Mutations in a nanobody modelled against a YcxB family protein

The target is a YcxB family protein from Chitinophagaceae: MGEAIEYHFDNDYLLMKGQSFNFELSWNKVYKVTKTKNWILIWQNNQIATPIPRRDIDEELITHLRGTLNGHKVKNNL

The starting nanobody, numbered sequentially along its chain: EVQLLESGGGLVQAGDSLRLSCAASGRNTDLYAMGWFRQAPGKEREFVAAIKLSKGTTYYADSVKGRFTISRDNAKNTVYLQMNSLKPEDTAIYYCAARNPYTTVPPSRESGYQYWGQGTQVTVSS

The predicted pose of the binder on its target:
């Protein structure tokens, strides 16, 4: 039931863990990160984004992510 | 490194109350949440309660809602589990656990916790 993707926000990469996969995306390969009403969007380029539901992300996690993105100079509106 | 020390376990009668404490020591500047899990003989460890340390948001397993209360004292780096109306079914080793804020894993899920205490026995006789 809660077996959607787990998102782990490391200082150097985003780790996405599902039942059958692990996928790492280095912050250095992220184009930008945008916040919408219901989503945090991790853009790999100007056409492809991975959506993360905002309901799964609290204020402490947003603060951590903002710091990480700024440290890697990744454009964001968080 | 964070070390967790549980205390307050013991033998009580059904209907009694007991208060568990868990003190965190070491480097814990990134702790996001602390919680309690329990393991009865022959069973898998299960979630009991958790609290987010910044805002104090609490989470409870359905089996303990209304009877157990988790609270925190950030000045002492300590969380408490007040267990009221204890039942024989509450008999278990109770483990304190703590985690940092770097995942979307719910506070009720064991896989999100990195630091674990040794456990304290709670026995409830009828």
């Amino acid at each position: 039931m809660g077996e959607a993707i787990e998102y782990h926000f490391d200082n150097d990469y985003l780790l996405m863990k599902g039942q059958s996969f692990n996928f790492e995306l280095s912050w250095n390969k992220v184009y930008k990160v945008t916040k919408t009403k219901n989503w945090i969007l991790i853009w790999q380029n100007n056409q492809i984004a991975t959506p993360i539901p905002r309901r799964d992300i609290d204020e402490e996690l947003i603060t951590h992510l903002r710091g990480t993105l700024n440290g890697h100079k990744v454009k964001n509106n968080l | 490194e964070v070390q967790l020390l549980e205390s307050g376990g013991g033998l009580v009668q059904a209907g009694d109350s007991l208060r568990l404490s868990c003190a965190a020591s070491g480097r814990n500047t990134d702790l996001y949440a602390m919680g309690w899990f329990r393991q009865a003989p022959g069973k898998e460890r299960e979630f009991v309660a958790a609290i987010k340390l910044s805002k104090g948001t609490t989470y409870y397993a359905d089996s303990v809602k209304g009877r157990f209360t988790i609270s925190r004292d950030n000045a002492k780096n300590t969380v408490y589990l007040q267990m009221n109306s204890l039942k024989p079914e509450d008999t278990a080793i109770y483990y304190c656990a703590a985690r940092n804020p770097y995942t979307t894993v719910p506070p009720s899920r064991e896989s999100g916790y990195q630091y674990w205490g040794q456990g304290t026995q709670v026995t409830v006789s009828s």

All structures and effects on binding described here come from computer prediction, not measurement.

The first trial mutates the binder's tyrosine 32 to arginine and threonine 103 to valine. Interaction with the target is predicted to be disfavoured, so the starting design remains the current lead. Its Tyr32, in CDR1, hydrogen-bonds to the target's Asp58 and rests against Glu60, while Thr103, in CDR3, lies against the target's His8. The variant cannot be placed reliably, so its contacts are unknown.

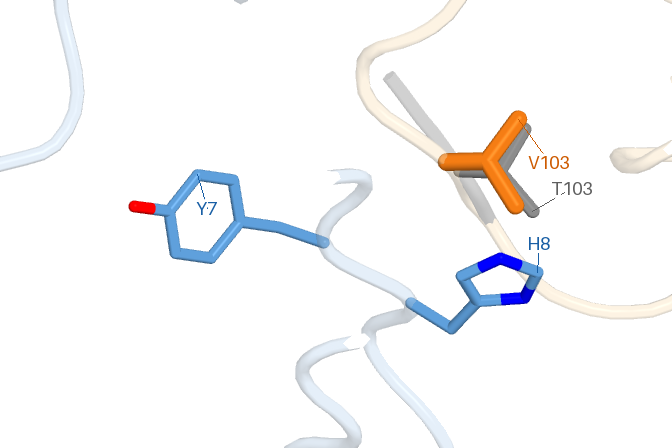
Threonine 103 to valine beside the target's Tyr7 and His8, with the old side chain gray, the new one orange and target residues blue. The close-ups each come from a single predicted structure, whose polar contacts are dashed; the text follows the consensus of the predictions, so the two can differ.

The next trial changes serine 54 to threonine, threonine 103 to serine, arginine 109 to serine and serine 111 to threonine. The predicted effect, judged against the current lead, is neutral, and nothing is retained. Thr54 preserves the hydrogen bond to the target's Glu60, and Ser103 still meets His8. Thr111 gains a hydrogen bond to the target's Glu6, which Ser109 grazes. Exchanging small hydroxyl side chains appears tolerable here.

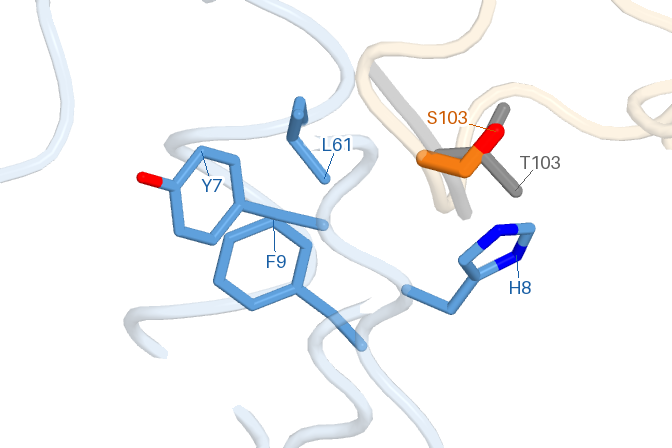
Threonine 103 to serine near the target's Tyr7, His8 and Phe9.

Tyrosine 102 to leucine, threonine 103 to tyrosine, threonine 104 to asparagine and serine 111 to histidine together seem to hurt predicted binding greatly. In the current lead, Tyr102 and Thr104 form backbone hydrogen bonds with the target's Phe9 and Tyr7, much as neighbouring β-strands do. No dependable arrangement emerges for the variant, perhaps because three consecutive replacements disturb that pairing.

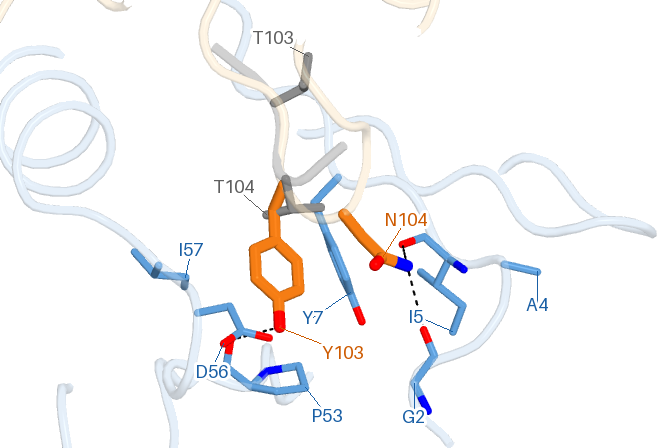
Threonine 103 to tyrosine and threonine 104 to asparagine near the target's Tyr7, Asp56 and Ile57.

With tyrosine 102 to isoleucine and threonine 103 to leucine, predicted affinity is roughly maintained, and the current lead stays. The binder shifts, putting Ile102 against the target's His8 instead of Phe9 and His64. Leu103 takes over the backbone bond to Tyr7 from Thr104 and nestles against the target's Asp56 and Ile57. The loop apparently can meet the same strand in another register.

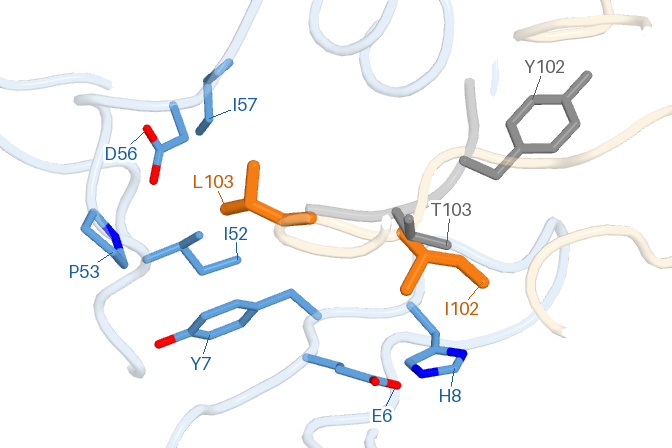
Threonine 103 to leucine and tyrosine 102 to isoleucine near the target's Tyr7, His8 and Ile57.

Versus the current lead, tyrosine 102 to phenylalanine with serine 111 to tyrosine is predicted to bind worse. One mutation removes the hydroxyl from the ring lying against the target's His64, and the other adds bulk where serine only brushes Glu6. The complex is too uncertain to show which matters.

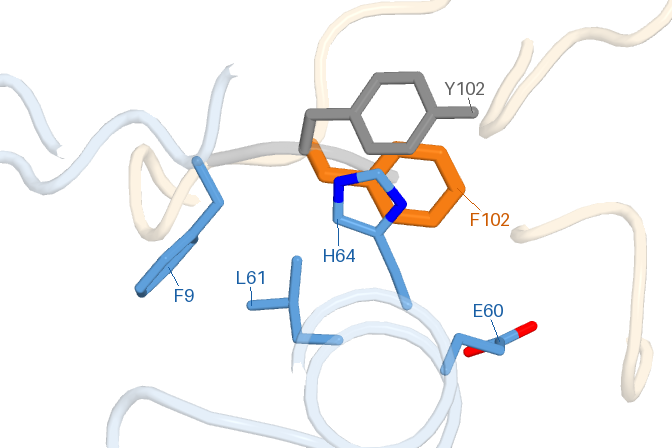
Tyrosine 102 to phenylalanine near the target's Phe9, Leu61 and His64.

For tyrosine 32 to glycine with threonine 103 to alanine, the modelled interface is likely much worse than the current lead's, and no reliable position is found. Glycine has no side chain to reach the target's Asp58 and Glu60, and alanine offers His8 less surface, so lost packing is a plausible cause.

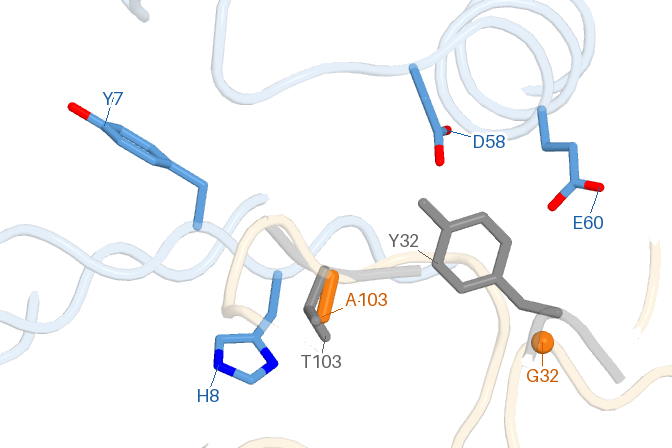
Threonine 103 to alanine and tyrosine 32 to glycine with the target's Tyr7, His8, Asp58 and Glu60.

Under tyrosine 32 to proline, proline 101 to leucine and valine 105 to phenylalanine, interaction is expected to be disfavoured. The mutations remove the ring contacting the target's Asp58 and enlarge residues beside Leu61 and Glu6. Moving prolines may also reshape both binder loops, though the model settles on no arrangement that could confirm this.

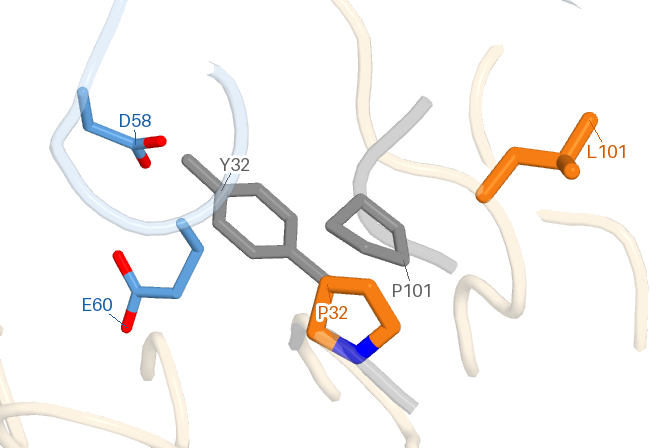
Proline 101 to leucine and tyrosine 32 to proline, overlaid on the earlier design's pose, near the target's Asp58 and Glu60.

The predicted effect of leucine 31 to asparagine, lysine 55 to phenylalanine and proline 101 to alanine is an improvement, and this variant becomes the current lead. Asn31 hydrogen-bonds to the target's Asn11, where leucine had no lasting contact. In CDR2, Phe55 lies against the target's Glu60, which lysine hardly reached, and the binder's Thr57 gains a hydrogen bond to that glutamate. Ala101 makes no steady contact, and Tyr32 loses its bond to Asp58. The added polar pairing and ring packing probably outweigh these losses.

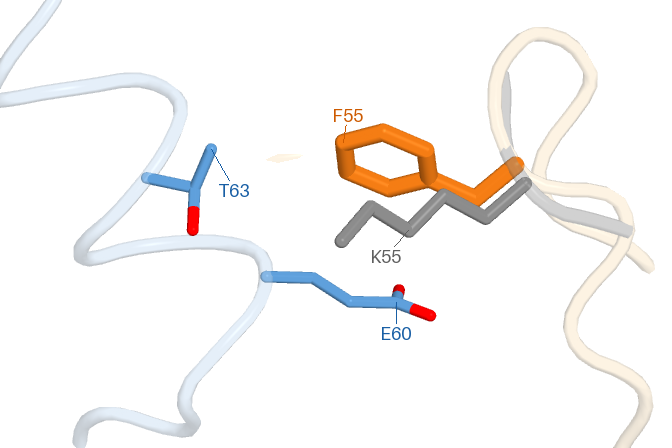
Lysine 55 to phenylalanine near the target's Glu60 and Thr63, with the old binder overlaid on the new pose.

Asparagine 31 to threonine, threonine 57 to tyrosine and tyrosine 102 to phenylalanine together seem not to matter for predicted binding, and are not kept. Hydrogen bonds from positions 31 and 57 disappear, as does the salt bridge from the binder's Lys52 to the target's Glu60. Possibly in compensation, Tyr57 packs against Asp58 and the binder's Ser54 gains contacts with Glu60. Phe102 still meets the target's Phe9 and His64, suggesting that the tyrosine hydroxyl is dispensable in this setting.

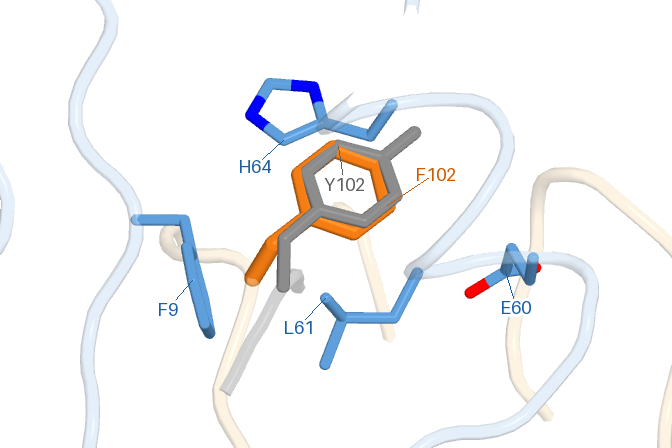
Tyrosine 102 to phenylalanine among the target's Phe9, Glu60, Leu61 and His64.

With lysine 52 to tyrosine and valine 105 to serine, predicted affinity falls sharply, and the binder's placement becomes uncertain. Lys52 forms salt bridges with the target's Asp58 and Glu60, which neutral tyrosine cannot reproduce. Serine also offers less surface than valine to the target's Glu6, so either loss could contribute.

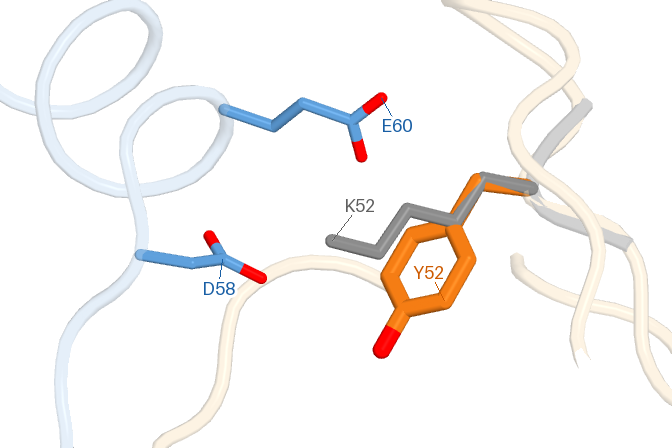
Lysine 52 to tyrosine beside the target's Asp58 and Glu60.

The next trial combines asparagine 31 to leucine, phenylalanine 55 to histidine, tyrosine 102 to glutamate and threonine 103 to leucine. Versus the current lead, it is predicted to bind far worse, with no trustworthy geometry. Leu31 cannot keep the side-chain bond to the target's Asn11, and Glu102 replaces a ring with a negative charge near the target's Glu60, where repulsion is plausible.

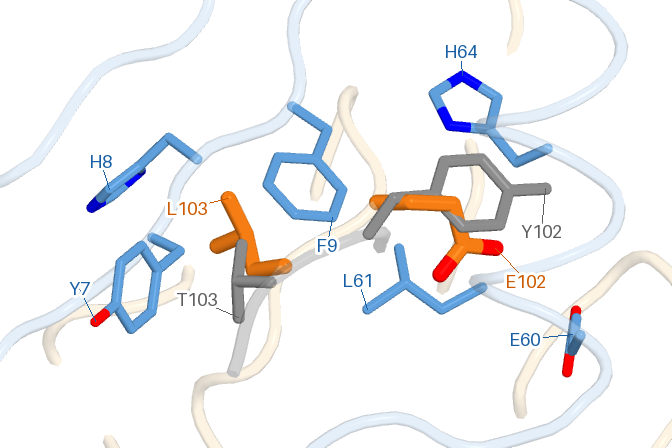
Tyrosine 102 to glutamate and threonine 103 to leucine near the target's His8, Glu60 and His64.

For proline 107 to phenylalanine with serine 111 to arginine, the modelled interface is likely far better, and the pair enters the current lead. Serine only skims the target's Glu6, whereas the long, positively charged Arg111 forms a salt bridge with it. That is the most evident explanation, although Phe107, which like the proline has no steady target contact, could contribute through loop shape.

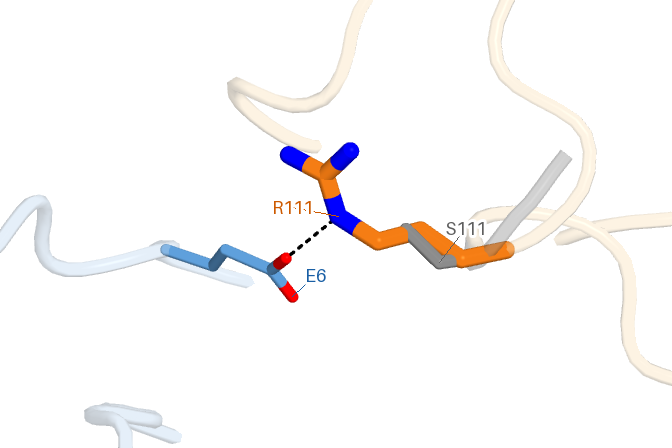
Serine 111 to arginine beside the target's Glu6.

Under threonine 57 to asparagine, threonine 104 to phenylalanine and valine 105 to tyrosine, interaction is predicted to be strongly disfavoured. Thr57 hydrogen-bonds to the target's Glu60, while Thr104 sits against Tyr7 and Asp56 and Val105 against Glu6. Two large rings may crowd this stretch of CDR3, though the variant yields no dependable complex.

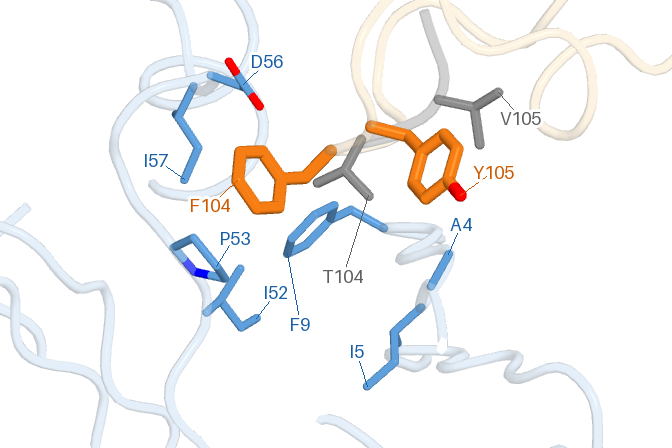
Threonine 104 to phenylalanine and valine 105 to tyrosine near the target's Ile5, Ile52 and Asp56.

The computed effect of asparagine 31 to leucine with threonine 104 to valine is a large reduction in binding, and placement is again unreliable. Valine matches threonine in shape but lacks the hydroxyl that bonds to the backbone of the target's Tyr7. That hydroxyl may be important, although the bond to the target's Asn11 is given up too.

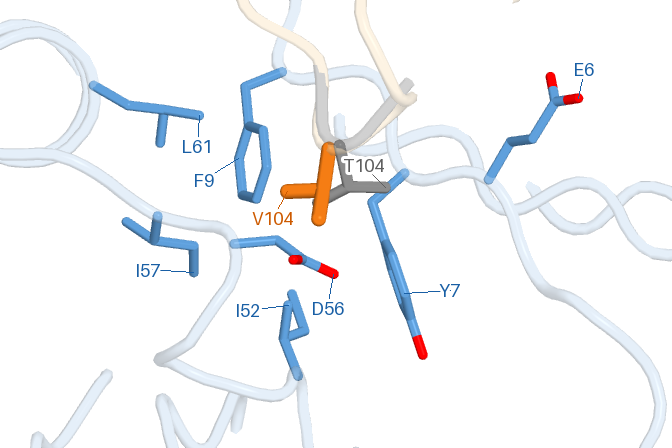
Threonine 104 to valine near the target's Tyr7, Ile52 and Asp56.

Lysine 52 to tyrosine, phenylalanine 55 to leucine, threonine 57 to serine and tyrosine 102 to asparagine together seem to hurt predicted binding severely. They remove the charge facing the target's Asp58 and Glu60, along with both rings that cover its helix from Glu60 to His64. Without a credible complex, these losses cannot be separated.

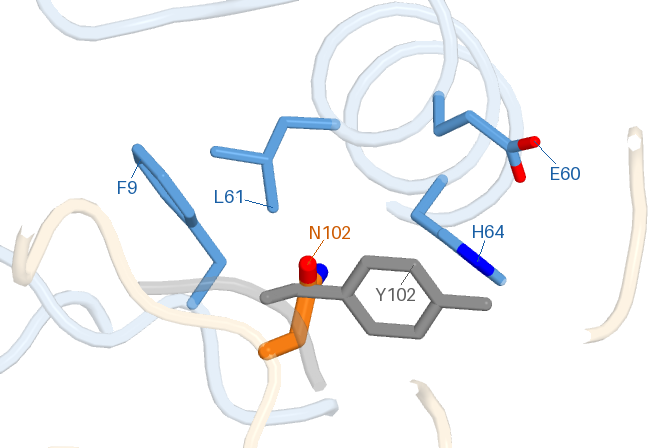
Tyrosine 102 to asparagine near the target's Phe9, Leu61 and His64.

With phenylalanine 55 to isoleucine and valine 105 to methionine, predicted affinity decreases greatly. Ile55 still touches the target's Glu60 but no longer reaches Thr63. Met105 remains against the target's Glu6, yet Arg111 loses its salt bridge there, perhaps because the longer methionine gets in the way.

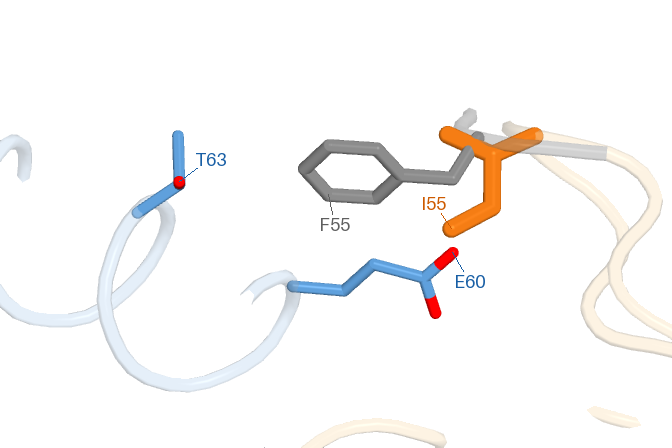
Phenylalanine 55 to isoleucine beside the target's Glu60 and Thr63.

Versus the current lead, lysine 52 to histidine with tyrosine 102 to leucine is expected to bind far worse, and its position is unresolved. Histidine is shorter than lysine and mostly uncharged, probably a poor partner for the target's Asp58 and Glu60. Leucine may also cover Leu61 and His64 less well than a ring.

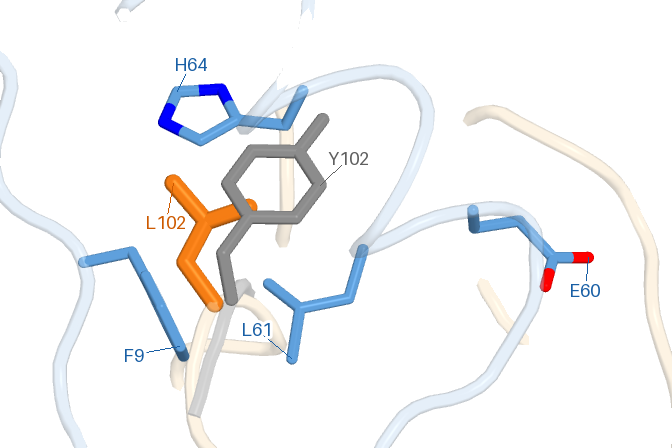
Tyrosine 102 to leucine near the target's Phe9, Leu61 and His64.

For serine 108 to proline, arginine 109 to alanine, glutamate 110 to alanine and glutamine 114 to aspartate, the modelled interface is likely better, and all four enter the current lead. None of these CDR3 positions steadily touches the target before or after, so their own contacts do not explain the gain. The binder's Asn100, however, acquires a hydrogen bond to the backbone of the target's Phe9, hinting at a better-positioned loop.

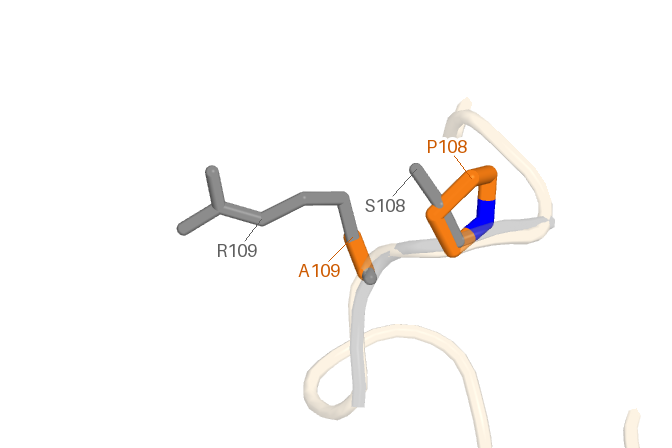
Arginine 109 to alanine and serine 108 to proline, with no target residue close enough to be drawn.

This last variant is the best overall, with a confidently modelled interface and far better predicted binding than the starting design: EVQLLESGGGLVQAGDSLRLSCAASGRNTDNYAMGWFRQAPGKEREFVAAIKLSFGTTYYADSVKGRFTISRDNAKNTVYLQMNSLKPEDTAIYYCAARNAYTTVPFPAARGYDYWGQGTQVTVSS

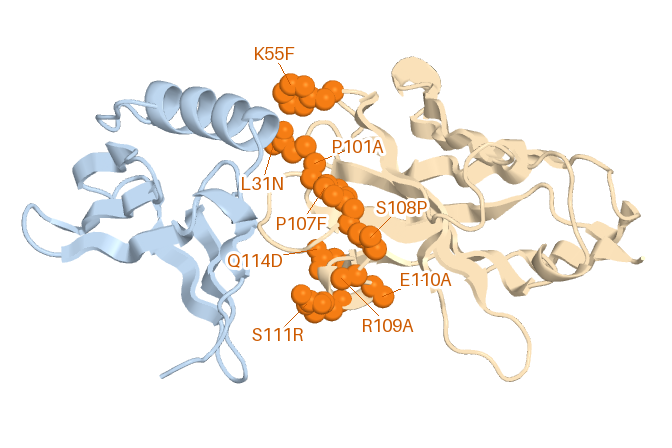
The final complex, with the target pale blue, the binder pale orange and side chains differing from the start as orange spheres.

The predictions favour a binder whose CDR3 runs along the target's strand from Glu6 to Phe9, pairing backbones through positions 102 and 104, helped by Asn100. They favour threonine at 104, whose hydroxyl also bonds to the strand, compact valine at 105, and an aromatic ring at 102 against the target's Leu61 and His64. Position 103 tolerates serine, and leucine in a shifted arrangement.

Around this core, they favour positive charges facing the target's acids: Lys52 at Asp58 and Glu60, and Arg111 at Glu6. The binder's Phe55 covers Glu60 and Thr63, while Asn31 and Thr57 supply useful but apparently replaceable hydrogen bonds. They argue against removing the charge at 52, replacing Thr104 or Val105, or putting small polar or acidic residues at 102. Since every trial combines mutations, each preference remains an inference.